User: The target is a thiol-disulfide isomerase and thioredoxin from Bacilli, possibly one domain of a larger protein, and the design is a 63-residue minibinder.

Target sequence: MGGITMDAQEQQLTDQEILDAIKTGKKMLFFTAGWCPDCAFIKPVMPEIEAEYDQYDWITVDRDANIKIAQKFGVMGIPSFIALEDGEEIGRFVNGDRKTRQEVEAFVDSIGK

Starting binder: PPPAIIRTFIRREFGNDNYPIIYRYFRIDGRRYYYFEFRDRDGNIVIIIYELERRRITVFIIP

A model of the two together, with the target as the first chain:
């Protein structure tokens, strides 16, 4: 047996860890939940989108487990995206509609480099 | 810089002593990887491989 392997998704960040993480650098918050059918539509391609825009540290925010983060950013509908740079919000794509890969890419492109 | 998820995992599991943690970042066939190597509190060598696209963390502890 080579090593102990685990799923990084089981490493859900707490509210405080998310708040600490967004203070510096480029962060993309991805608001989602396991029960969300519209989120299931985009999730299979998320690794490719994240690799395409690897200037961002992509952080998953679970709407239920991290409800205080969702409330802080005024996010009611999911899947939703909020971009931050050094603690300052630089863009958002927030509503309850499902989103295509093309729409997410257009949003990230609209923020700039 | 390594993503918050893996930095947080390392801090939770091995402590945050503000060690300079040696890391390497590389791509293999379009997939992104982080490799970490450091000593734990007991002096063991810890190697961690984080595969971003697979969302997979692998930990080796070498006494």
């Amino acid at each position: 047996m080579g090593g102990i392997t685990m799923d990084a998704q089981e490493q859900q960040l707490t509210d405080q860890e998310i708040l600490d993480a967004i203070k510096t650098g480029k962060k993309m918050l991805f608001f989602t939940a396991g029960w969300c059918p519209d989120c299931a539509f985009i999730k299979p391609v998320m690794p490719e989108i994240e690799a395409e825009y690897d200037q961002y540290d992509w952080i998953t925010v679970d709407r239920d487990a991290n409800i205080k983060i969702a409330q802080k950013f005024g996010v009611m509908g999911i899947p939703s995206f909020i971009a931050l740079e050094d603690g300052e919000e630089i863009g958002r794509f927030v509503n309850g509609d499902r989103k295509t890969r093309q729409e997410v890419e257009a949003f990230v492109d609209s923020i700039g480099k | 810089p390594p993503p918050a998820i893996i930095r947080t995992f390392i801090r939770r599991e091995f402590g945050n002593d503000n060690y300079p943690i040696i890391y390497r970042y590389f791509r293999i066939d379009g997939r992104r990887y982080y490799y970490f190597e450091f000593r734990d509190r007991d002096g063991n060598i810890v190697i961690i491989i984080y595969e971003l696209e697979r969302r997979r963390i692998t930990v080796f502890i070498i006494p």

What is the site like?

Advisor: It centres on the target's N-terminal strand, I4 to D7, and the stretch from A8 to E17, with P47, E50, A51, D54 and D57 nearby. It offers backbone for strand pairing, nonpolar patches and several acidic side chains. The binder meets it mainly with its first helix and fourth strand. All structures and binding effects here come from computational prediction, not measurement.

User: Each variant is compared with the working design, the best so far, which begins as the starting binder. What does E53L/V59S do?

Advisor: It is predicted to weaken binding. The binder's loop residue E53 rests against target P47, and V59, in the fourth strand, makes a backbone hydrogen bond with target I4. The variant cannot be placed reliably. Serine favors strands less than valine and may loosen the pairing, but either replacement could be responsible.

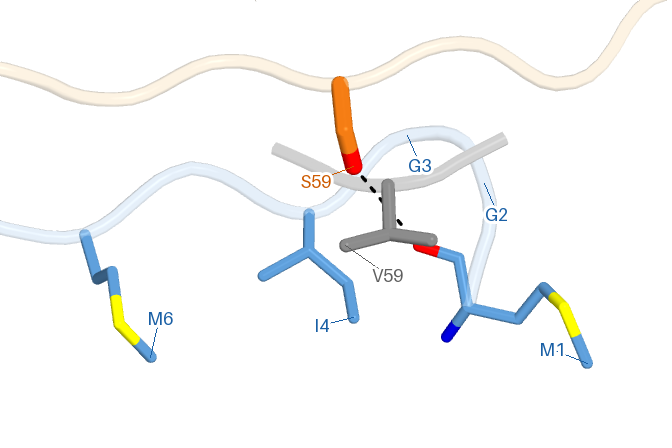
V59S near target G3, I4 and M6, with the old side chain gray, the new one orange and target residues blue. Only one of the repeated predictions is pictured each time, with dashes for its possible hydrogen bonds; the text goes by what most predictions agree on, which may be fewer bonds.

User: What about I5F/Y50E?

Advisor: This is a poorer predicted binder, with no dependable placement. Helix residue I5 lies against target Q11 and L13, and Y50, in the third strand, covers target A8. Phenylalanine may crowd the first spot, while glutamate brings charge to a nonpolar contact.

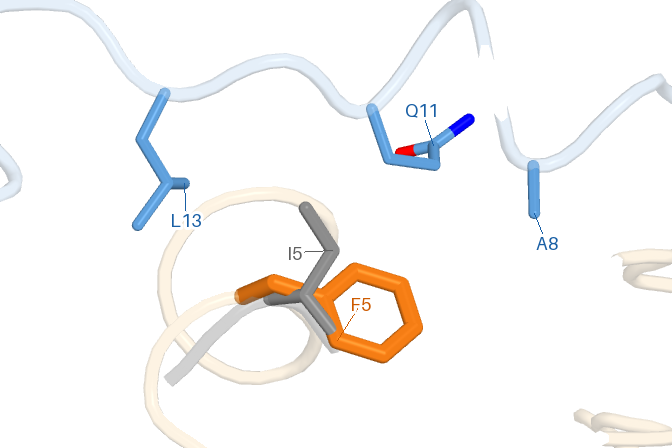
I5F with target A8, Q11 and L13.

User: And R27I/I57E?

Advisor: The pair is predicted to be deleterious. R27, in the binder's first strand, forms a salt bridge with target D54. I57, in the fourth, pairs with the backbone of target M6 and touches A8. The new arrangement is uncertain, but isoleucine cannot form that bridge, and glutamate probably suits the nonpolar surface poorly.

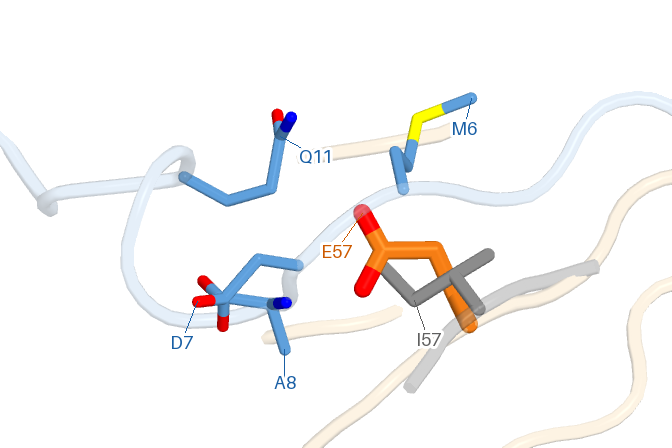
I57E, overlaid on the earlier pose, near target M6, A8 and Q11.

User: How does A4H/I5S fare in the helix?

Advisor: Predicted binding weakens, and the model finds no convincing fit. The binder's A4 hydrogen-bonds through its backbone to target D57, an approach that histidine could obstruct. Serine offers much less surface than I5 to target Q11 and L13.

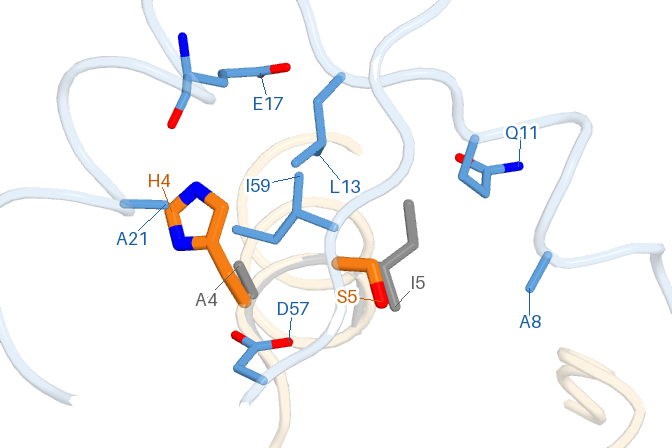
A4H/I5S, overlaid on the earlier pose, near target Q11, L13 and D57.

User: What happens with T8I/R55Y?

Advisor: It is predicted to strengthen binding greatly and becomes the working design. Helix residue I8 touches target L13 and E17 as threonine does, with more nonpolar surface. In the fourth strand, Y55 keeps arginine's backbone bond to target A8 and its contact with Q9. It trades the salt bridge to target E50 for a hydrogen bond and lies against both P47 and E50. Closer packing plausibly explains the gain, though the two contributions cannot be separated.

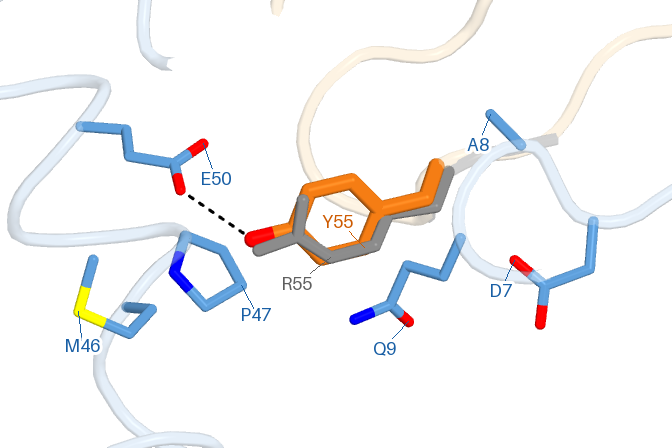
R55Y with target A8, Q9, P47 and E50.

User: What does F9I/Y50W do from there?

Advisor: It is a far poorer predicted binder that cannot be positioned with confidence. Helix residue F9 contacts target M6 and Q11, and Y50 covers target A8. Both replacements remain hydrophobic, so shape may be the problem: isoleucine has less reach, and tryptophan needs more room.

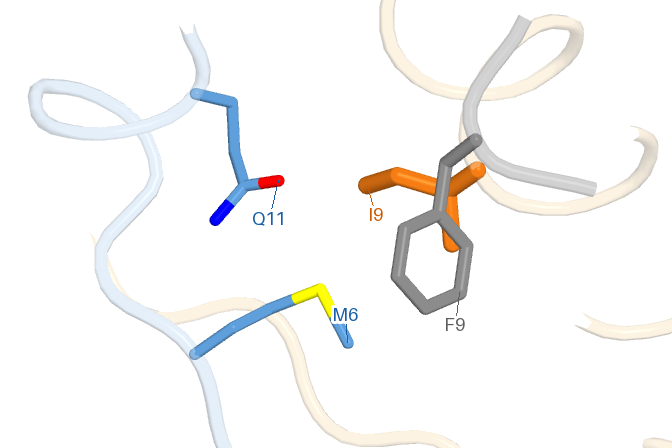
F9I beside target M6 and Q11.

User: And Y55E/R56E, in the fourth strand?

Advisor: These are predicted to be strongly deleterious, leaving the binding mode unresolved. The binder gives up the ring against target P47 and E50, and the arginine against target T5. Two new carboxylates near target D7 and E50 probably cause repulsion.

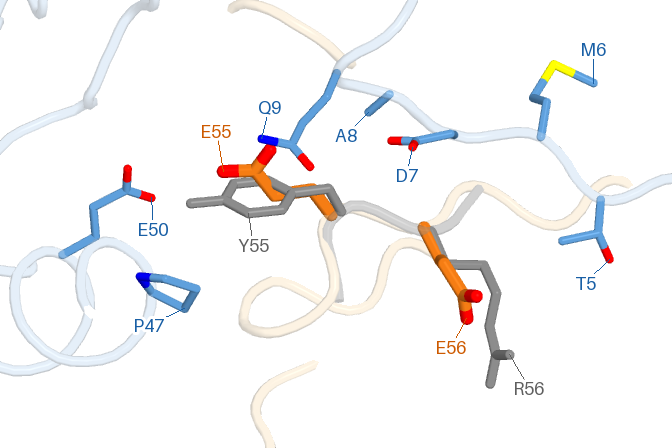
Y55E/R56E, overlaid on the earlier pose, near target T5, D7, P47 and E50.

User: What about A4Q alone?

Advisor: Predicted binding weakens sharply, and no reliable complex emerges. The original bond to target D57 uses the binder's backbone, which glutamine also has. Since histidine here also belongs to a poorer variant, the likely explanation is that the helix has little room for a larger side chain at this point.

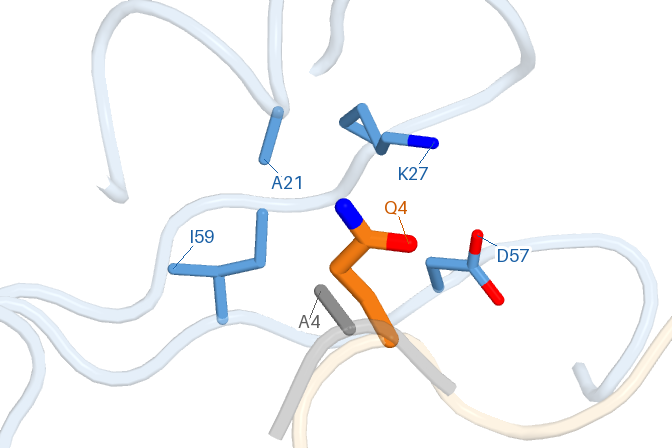
A4Q near target A21, K27, D57 and I59.

User: How does R7W fare, in the same helix?

Advisor: It is predicted to be beneficial and is carried forward. Neither side chain holds a steady contact with the target, so contacts do not explain the gain. In the starting model, the binder's R7 lies near target K27, so removing its positive charge may relieve repulsion.

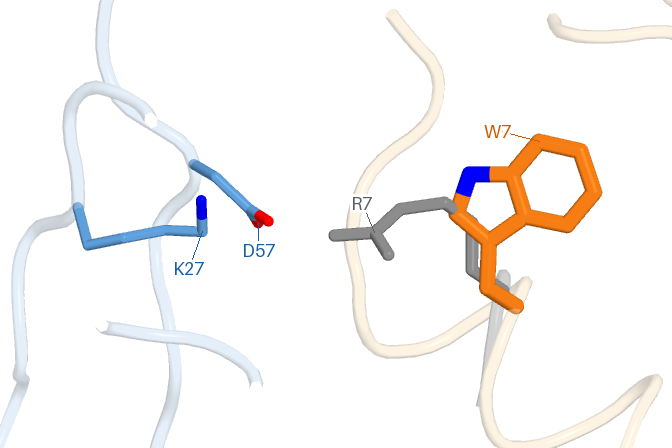
R7W with target K27 and D57.

User: What of the loop replacements P20D/L52A?

Advisor: They are predicted to be neutral and are not kept. Neither position touches the target consistently, before or after. Elsewhere, binder P1 meets target Q55, and binder Y25 and R27 gain hydrogen bonds to target D54 and A51, respectively. The binder's Y55 loses its hold on target E50, so these shifts may cancel.

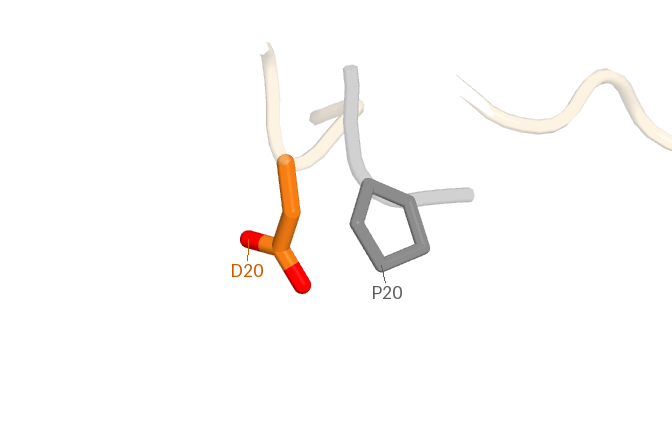
P20D, with no target residue close enough to draw.

User: And W7L/Y55K?

Advisor: That combination is predicted to weaken binding. Binder position 7 still has no steady partner. K55 keeps the backbone bond to target A8 and the Q9 contact, and forms a salt bridge with E50, but loses the ring's packing against P47 and E50. This suggests that covering the patch is worth more than matching its charge.

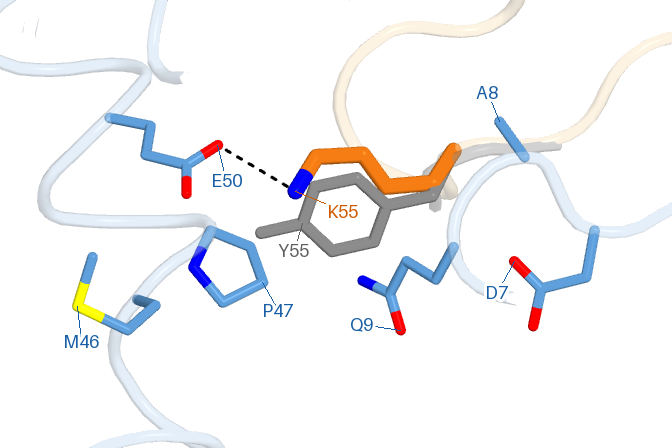
Y55K with target A8, Q9, P47 and E50.

User: What does I8R/Y55R give?

Advisor: It gives a much poorer predicted binder, with no trustworthy placement. Arginine could in principle pair with target E17 or E50. However, it replaces both the isoleucine against target L13 and the ring against P47, so the lost nonpolar packing may outweigh any attraction.

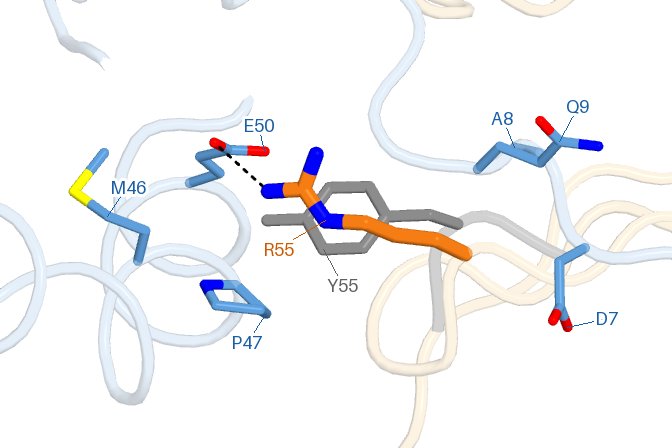
Y55R near target Q9, P47 and E50.

User: How about W7L/L52A?

Advisor: This is a better predicted binder and becomes the working design. Neither position contacts the target steadily, before or after, so the effect is presumably indirect. Binder Y25, in the first strand, now leans on and hydrogen-bonds to target D54, and binder P1 reaches target Q55. Meanwhile, binder Y55 lets go of target E50, and binder I57 loses packing against target M6. Similar shifts accompany P20D/L52A without a gain, so the contacts do not fully explain this, and neither replacement earns the credit alone.

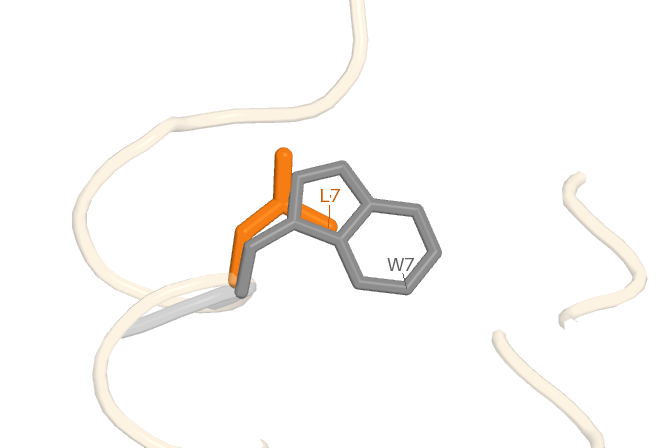
W7L, with no target residue near enough to show.

User: What happens with I57S/V59A?

Advisor: Binding is predicted to weaken greatly. The original residues make backbone hydrogen bonds with target M6 and I4, whereas their replacements only graze the target's N-terminal stretch. Binder P1, I5 and T58 also lose contacts, with target Q55, A8 and T5 respectively. Beta-branched side chains favor an extended strand, so removing both probably undermines even the backbone pairing.

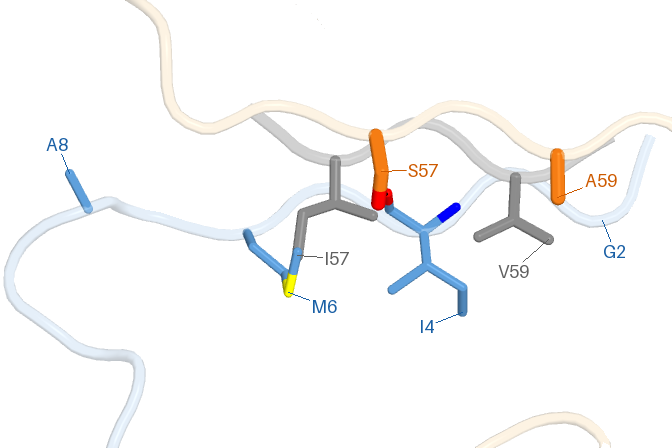
I57S/V59A beside target G2, I4, M6 and A8.

User: And R12E/T58Q?

Advisor: The predicted effect is strongly deleterious, and the variant's position is uncertain. Helix residue R12 forms a salt bridge with target E17 and hydrogen-bonds to the backbone of Q12. Glutamate would put like charges together. Glutamine also removes a compact, strand-favoring threonine that lies against target G3 and T5.

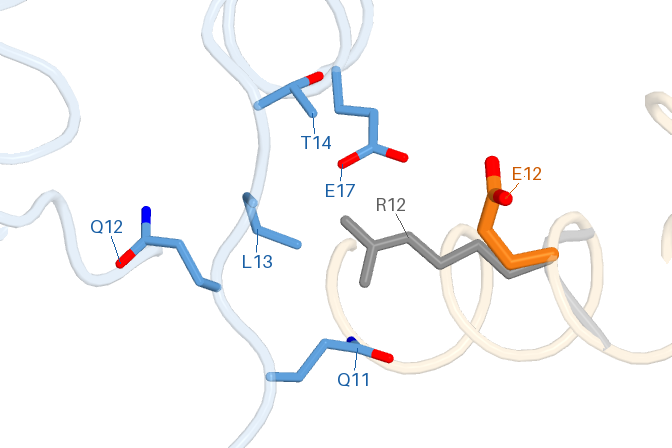
R12E, overlaid on the earlier pose, near target Q12, L13 and E17.

User: What about R27H/I57E?

Advisor: It is a far poorer predicted binder. The binder's R27 bridges to target D54, touches A51 and hydrogen-bonds to its backbone, while histidine keeps no steady contact. The whole binder adopts a different pose, with E57 leaving target M6 and A8 to touch M76 and N95 and bond to the G96 backbone. The shift suggests that one or both original residues help anchor the site.

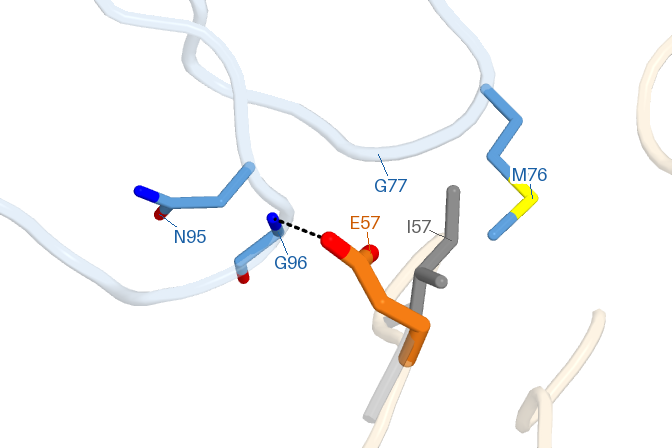
I57E, with the old binder overlaid, near target M76, N95 and G96.

User: How does R32V/I57Y fare?

Advisor: It is predicted to weaken binding severely, with no clear docking arrangement. R32, in the binder's second strand, forms a salt bridge with target E50, lies along E50 and A51, and bonds to the P47 backbone. Valine lacks that reach and charge, and tyrosine may be too bulky beside target M6 and A8.

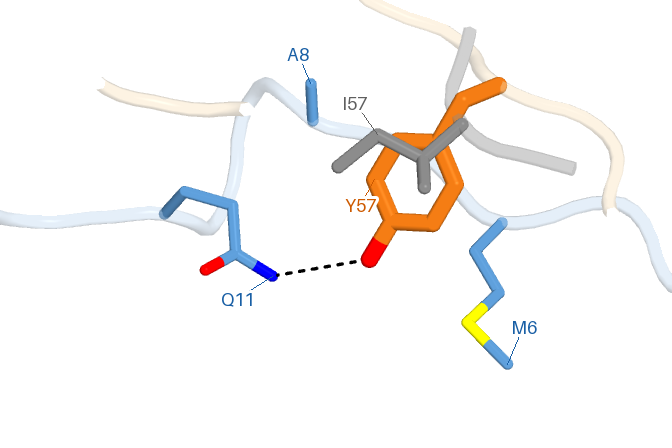
I57Y near target M6, A8 and Q11.

User: What does P1S do at the binder's N terminus?

Advisor: It leaves predicted binding essentially unchanged, so proline stays. P1 rests against target Q55 and D57, and serine makes no lasting contact, suggesting that this peripheral packing contributes little.

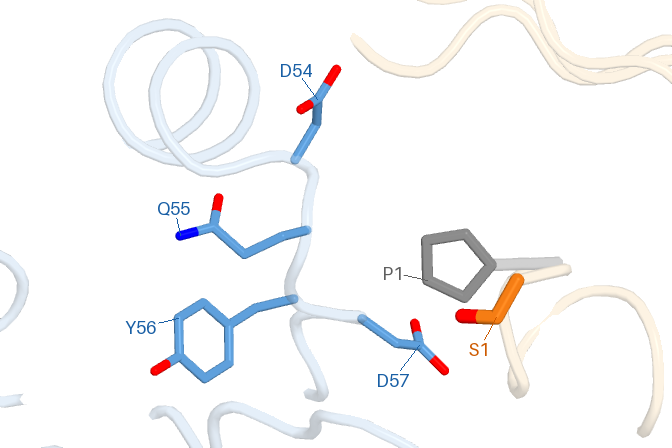
P1S beside target Q55 and D57.

User: And R11H, in the helix?

Advisor: It is predicted to be neutral and is not adopted. The binder's R11 bridges to target E17 in the starting model, but has no steady partner in the working design. Histidine has none either, so little appears to be at stake.

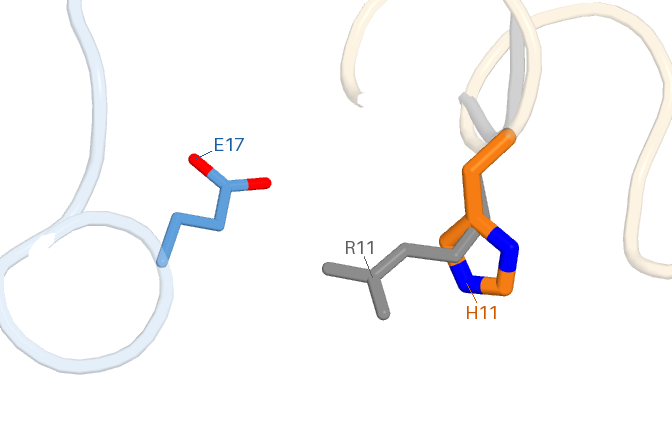
R11H with target E17.

User: Which design comes out best?

Advisor: The one carrying R7L/T8I/L52A/R55Y relative to the start. It is a far better predicted binder, with a confidently modelled interface.

Final binder: PPPAIILIFIRREFGNDNYPIIYRYFRIDGRRYYYFEFRDRDGNIVIIIYEAERYRITVFIIP

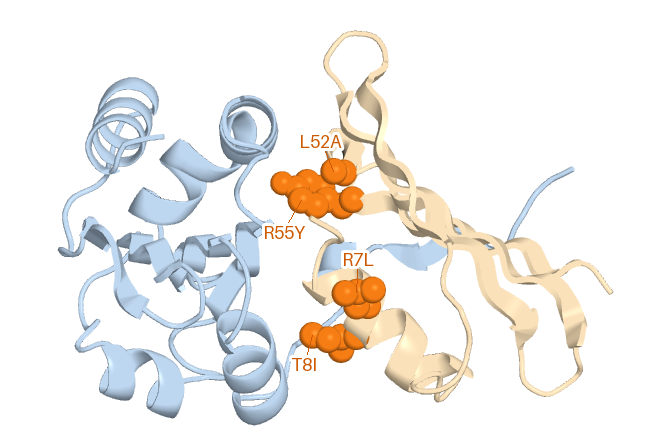
The final complex, with the target pale blue, the binder pale orange and side chains that differ from the start as orange spheres.

User: So what does this target want from a binder?

Advisor: The predictions favor an edge strand whose backbone pairs with target I4, M6 and A8, with beta-branched residues at binder positions 57 to 59 and tyrosine at 55 against target Q9 and P47. In the binder's helix, they favor a small residue at 4, an uncharged one at 7, and nonpolar I5, I8 and F9 over the target surface around M6, A8 and L13, with binder Y50 also covering A8. Binder arginines 12, 27 and 32 meet target E17, D54 and E50, respectively, while positions 1 and 11 look tolerant.

Most of these preferences are inferred from paired replacements. The predictions argue against adding acidic residues to the binding face, enlarging position 4, swapping out the strand's branched side chains, or trading nonpolar packing for a possible salt bridge.